Engineer: How does a binder cover a small hydrophobic patch surrounded by arginines, whose charges need water or a partner? That is the problem posed by this site on the regulatory protein RecX from Gammaproteobacteria.

The target sequence is: MRELAAAGWQSDERFAGAFAASKTERGYGPLRIIAELKECGIDAETIAVSIRTGDPCWEERMLQARVRHFGTRVPADRKERARQARYLVNRGFIPERVRRALDTDD

The starting design, a 75-residue minibinder, is: LDYEKTLKELKKEIPSLSAEEELAFQLAILYVDELGVDSIDDEEIKKLAKMMGISTSKLKSMIRRVQRIVKKLNQ

Predicted starting complex, target first:
Amino acid sequence: MRELAAAGWQSDERFAGAFAASKTERGYGPLRIIAELKECGIDAETIAVSIRTGDPCWEERMLQARVRHFGTRVPADRKERARQARYLVNRGFIPERVRRALDTDD
Amino acid sequence: LDYEKTLKELKKEIPSLSAEEELAFQLAILYVDELGVDSIDDEEIKKLAKMMGISTSKLKSMIRRVQRIVKKLNQ
């Protein structure tokens, strides 16, 4: 049943899924996607069905976003780590995962 | 920065972290570990707090608390 209301977003599960997939492909992380879905008026239960922050795919997506923006080079010093961390957190990736991904053997 | 030592010290002050406080701590660790030489950008903190669904004041407070703990542990 296509129950798209006149405004189009009362089929919230379908919208949230499509929105999340599109944003994920554009290199956005789960926390930013969740925040944007909340701004669209999607309730927390529907968001939780469409996007799970604990999904291991987010680590792969984060690394892809890092490579896309910075290349394959690992950060060489603290200032570069900060630049890459700031970018990834602003894209909405989970801060603990960003820290782990950029934590080098010092 | 020793994440486990810092968390252990934090739990002496806040024995049971709420989900909001846990997320604030993860952000604070990141800022202190990666950004500890520069001042905190108020606009960036407000944006991140909004995106993460946490109070700006709680995030700022946690950053200051983690800074103090890390400074103490590095002495």

Analyst: All structures and binding effects here are computed, with no experimental measurements behind them. The binder meets RecX mainly through its helices 2 and 3. Each step swaps binder residues in the best design so far and is compared with that design.

Engineer: What does Q26D do in helix 2?

Analyst: It ranks about the same and is not kept. Glutamine rests against target E96, whereas the shorter aspartate only grazes target P95 and E96. The pose shifts: binder D33 gains a salt bridge to target R78, and binder E34 trades target R81 for R86. Gains and losses may cancel.

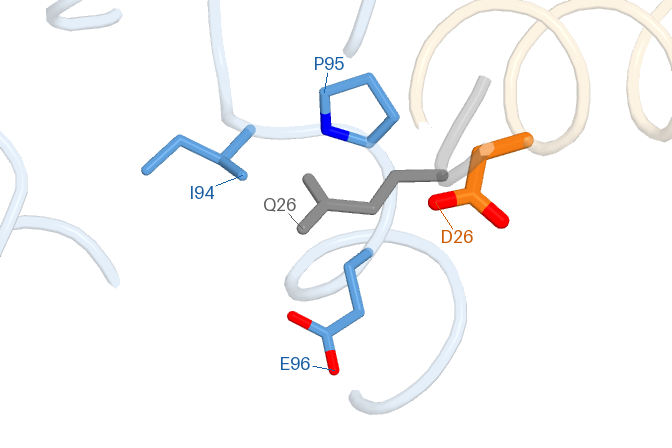
Q26D beside target I94, P95 and E96, with the old side chain gray, the new one orange and target residues blue. In every panel, a dashed line is a polar contact in that particular model; a bond that most other predictions lack is treated as absent in the text.

Engineer: And L30Y, one turn along?

Analyst: Predicted affinity decreases sharply. Leucine lies against target V89, P95 and R99, and with tyrosine no reliable binding pose emerges. Its rigid ring and polar hydroxyl probably fit poorly on that patch.

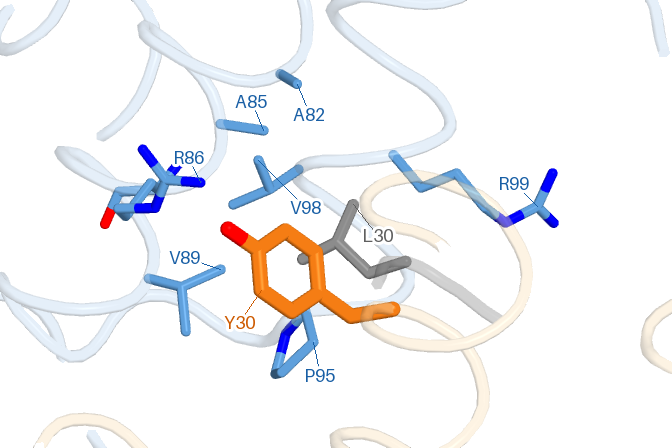
L30Y with target V89, P95, R99 and their neighbours.

Engineer: What about L30M together with V37I, in a loop?

Analyst: The ranking is essentially unchanged, so neither is kept. Methionine retains target V89 but leans toward R86 instead of P95 and R99. Binder position 37 has no lasting target contact either way. Position 30 seems to accept a flexible hydrophobic chain more readily than tyrosine.

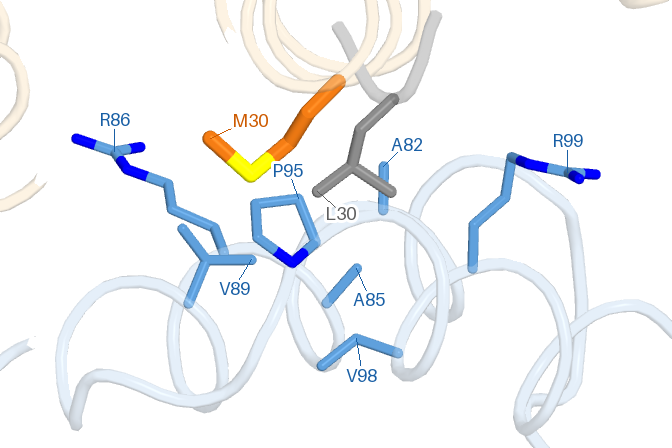
L30M among target R86, V89, P95 and R99.

Engineer: How does M52R fare in helix 3?

Analyst: It ranks far lower. Methionine touches target L31 and P95, while the variant has no dependable placement. The likely cost is putting a charge against nonpolar surface in an already positive site.

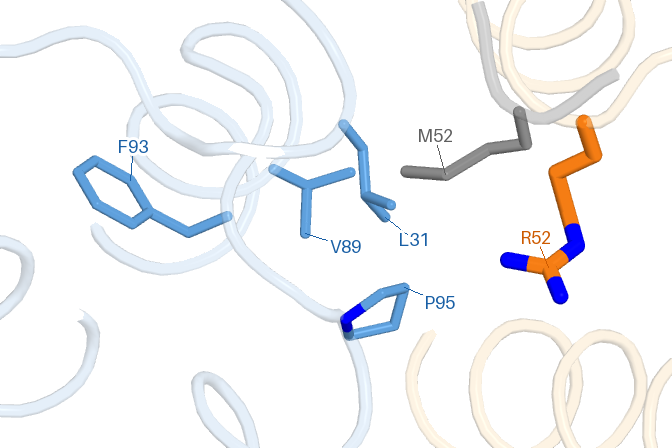
M52R near target L31, V89, F93 and P95.

Engineer: What happens with L23K in helix 2?

Analyst: This is expected to be a much weaker binder. Leucine sits against the ring of target P95, and the lysine variant finds no convincing pose. Proline offers nothing to pair with a charge, which may explain the loss.

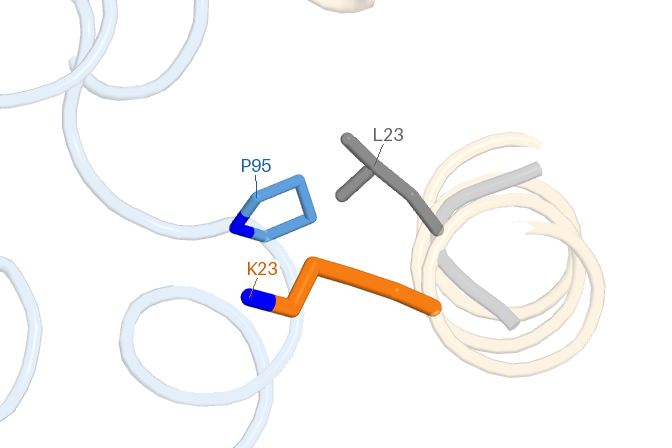
L23K beside target P95.

Engineer: And M51F in helix 3?

Analyst: There is a large decrease in predicted affinity. Methionine fits against target R32, N90 and G92; with phenylalanine, the binding arrangement is uncertain. Both are hydrophobic, so the ring's bulk and stiffness are the plausible trouble.

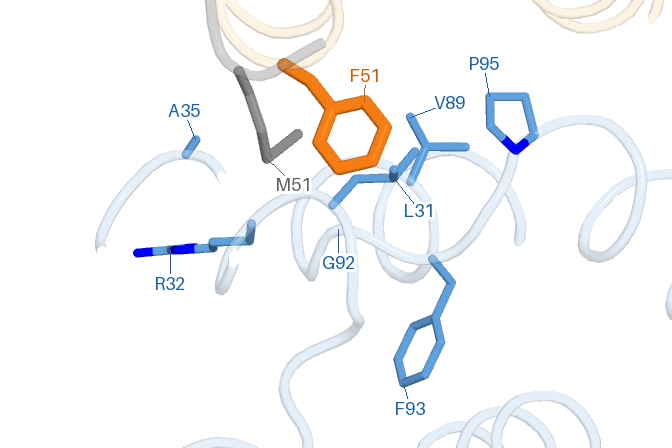
M51F with target L31, R32, G92 and nearby residues.

Engineer: What does L35Q do at the end of helix 2?

Analyst: The design ranks much lower. Leucine contacts target A82, and the variant cannot be placed reliably. Glutamine is similar in size, but alanine's methyl group probably gives its amide little in return for lost water.

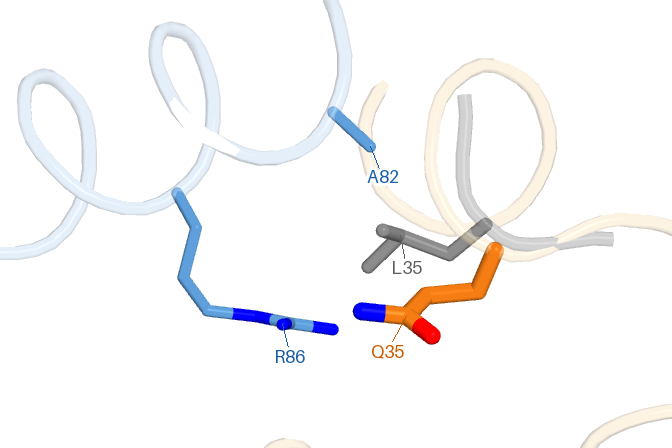
L35Q near target A82 and R86.

Engineer: How about E44I in helix 3?

Analyst: Predicted affinity decreases steeply. Glutamate both lies along target R86 and forms a salt bridge with it. Isoleucine cannot pair with that charge, and no credible pose remains, suggesting that this bridge matters.

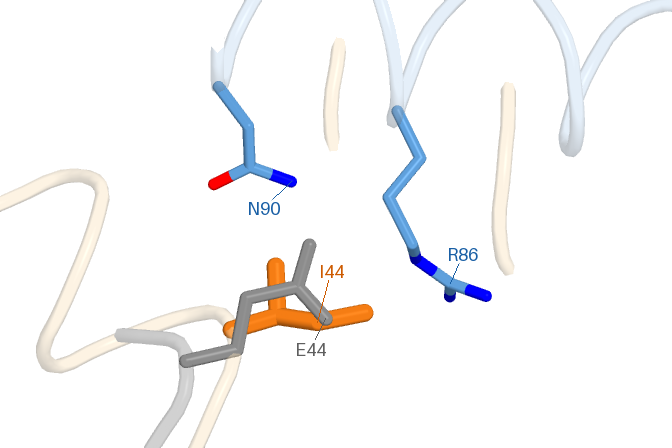
E44I beside target R86 and N90.

Engineer: What comes of L27M with I29F, both in helix 2?

Analyst: The pair ranks far higher and becomes the best design so far. Methionine keeps leucine's contact with target P95 and also reaches V89. Phenylalanine, like isoleucine before it, rests on target R99, and aromatic rings can interact well with arginine. Elsewhere, binder Q26 gains a hydrogen bond to the backbone of target E96, while binder M52 leaves target L31. Better packing is a reasonable inference, but neither swap can be credited alone.

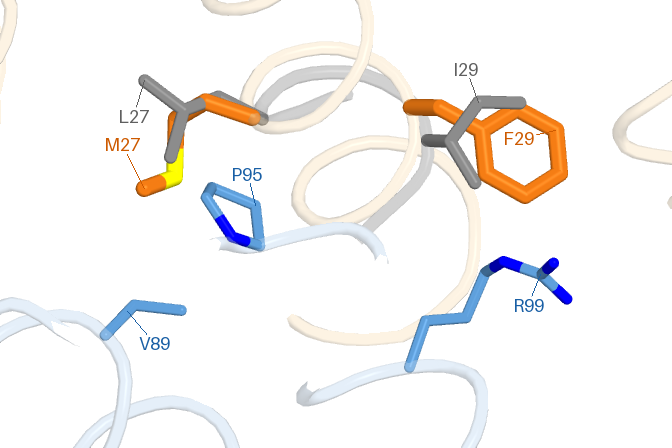
L27M and I29F with target V89, P95 and R99.

Engineer: On that design, what about L35F with the loop swap I40V?

Analyst: It ranks lower. Leucine 35 now contacts target A82 and R86, whereas phenylalanine only brushes R86. Binder L30 loses target A85, and the new hydrogen bond from binder Q26 disappears. Neither residue at binder position 40 holds a target contact.

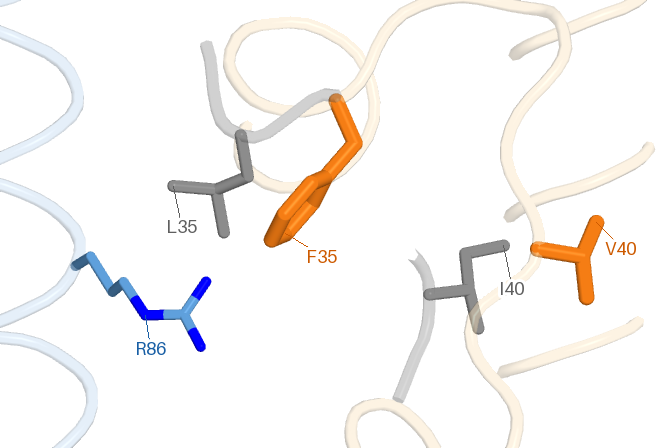
L35F and I40V, with target R86 drawn.

Engineer: What does M51E do?

Analyst: A far weaker binder is expected. Methionine here lies against target L31, R32 and N90, and glutamate yields no trustworthy pose despite the nearby arginine. Taken with M51F, this suggests a need for a chain that is both nonpolar and flexible.

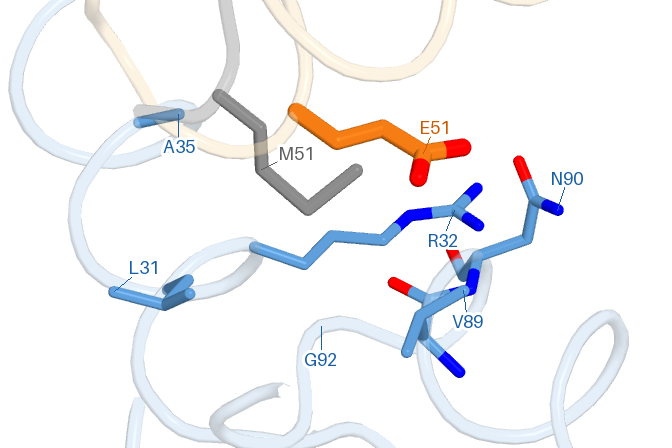
M51E among target L31, R32, N90 and their neighbours.

Engineer: And L35F with K58A, in helix 4?

Analyst: Predicted affinity decreases. Phenylalanine again gives up target A82 and only skims R86, and binder L48 comes away from target N90. Binder position 58 has no consistent contact with RecX before or after.

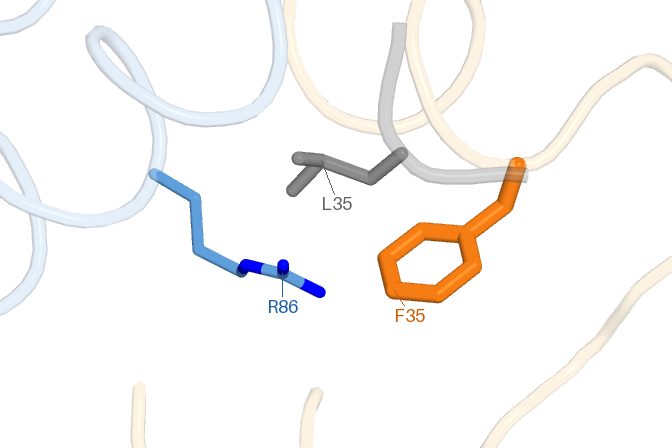
L35F next to target R86.

Engineer: What does L35F do by itself?

Analyst: It also ranks lower, so this swap is enough to account for the losses in both pairs. Contact with target A82 goes and that with R86 becomes slight. Binder L30 and L48 lose target A85 and N90 respectively, and binder E34 switches its salt bridge from target R81 to R86. The ring appears to disturb the surrounding fit.

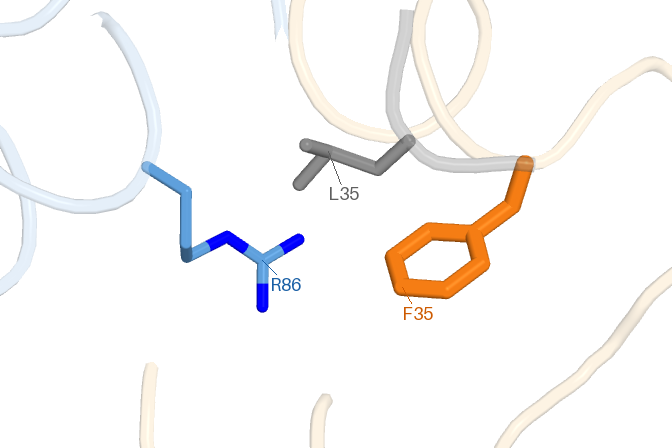
L35F shown with target R86.

Engineer: How does L35F fare with the loop swap S16N?

Analyst: The design is expected to be a weaker binder. Phenylalanine does settle against target R86 here, but the contacts with target A82 and A85, and binder L48's with target N90, are still lost. Binder position 16 has no stable target contact in either form.

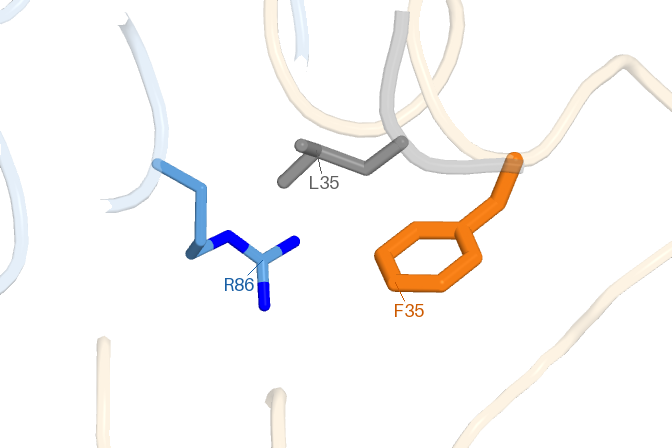
Target R86 alongside the L35F swap.

Engineer: What about E34K in helix 2?

Analyst: Predicted affinity increases, and E34K joins L27M and I29F in the best design so far. Glutamate pairs with target R81; lysine instead lies against target L102 and forms a salt bridge with D103. Binder L35 also gains contact with target A85 and a backbone hydrogen bond to target R86. These gains apparently outweigh binder Q26 losing its hydrogen bond and binder D33 approaching the like charge of target D103. Lysine's long stem and positive tip seem to suit a leucine next to an aspartate.

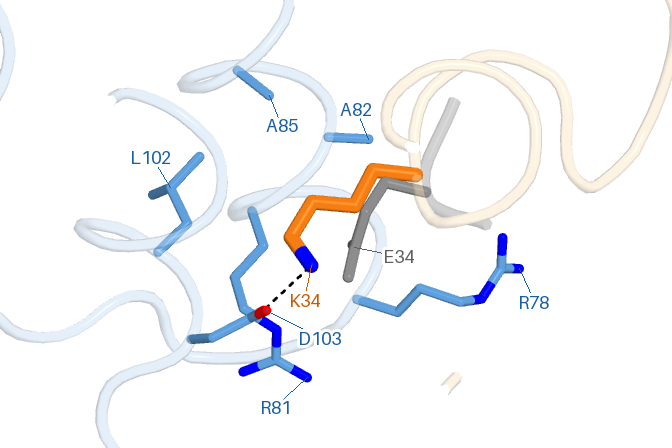
E34K with target R81, L102, D103 and nearby residues.

Engineer: From there, what does L35F do with the loop swap I54V?

Analyst: It ranks far lower and is set aside. Leucine 35 contacts target A82, A85 and R86, while binder I54 has no regular target contact, and the variant has no reliable pose. Phenylalanine may be harder to fit now, but this step cannot separate that from an effect of I54V.

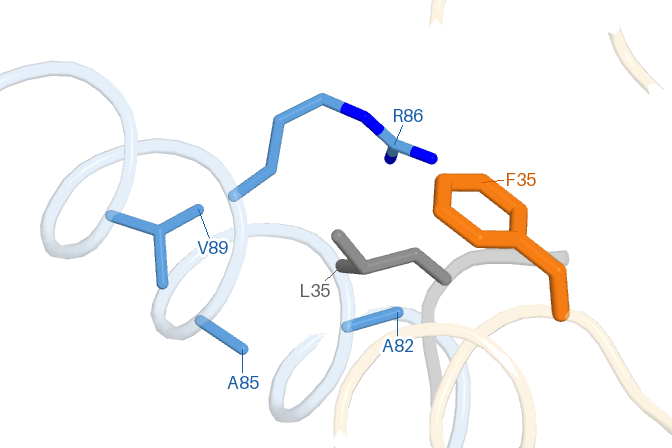
L35F among target A82, A85, R86 and V89.

Engineer: Which design is best overall?

Analyst: The one carrying L27M, I29F and E34K, which ranks far higher than the start and has a confidently predicted interface.

Its sequence is: LDYEKTLKELKKEIPSLSAEEELAFQMAFLYVDKLGVDSIDDEEIKKLAKMMGISTSKLKSMIRRVQRIVKKLNQ

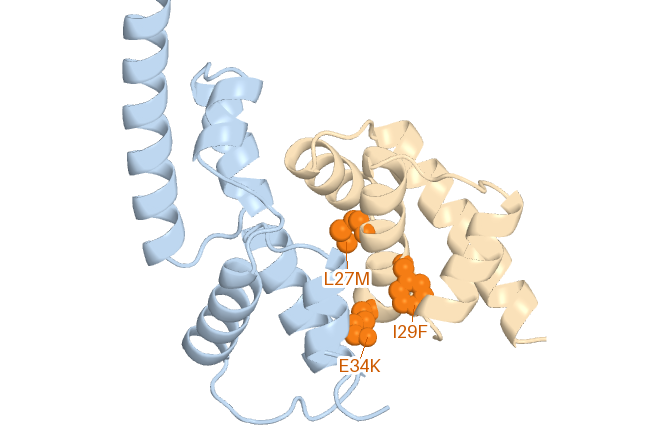
The whole final complex, with the target pale blue, the binder pale orange and the L27M, I29F and E34K side chains as orange spheres.

Engineer: So what does this target want from a binder?

Analyst: The predictions favor a nonpolar face on helix 2, with binder L23, M27 and L30 gathered around target P95, and M27 reaching target V89. Binder F29 covers target R99, though its benefit is seen only together with M27. Position 30 accepts leucine or methionine. Of the residues tried, leucine does best at binder position 35, against target A82, A85 and R86, and methionine at 51, against target L31, R32 and G92.

Charges are favored where they have a local partner: binder E44 with target R86, and binder K34 with target D103, even though the site is positive overall. The predictions disfavor removing the acid at binder position 44, adding positive charge at 23 or 52, and placing glutamate at 51 or glutamine at 35. They also argue against the aromatic rings tried at 30, 35 and 51, where shape appears to matter alongside hydrophobicity.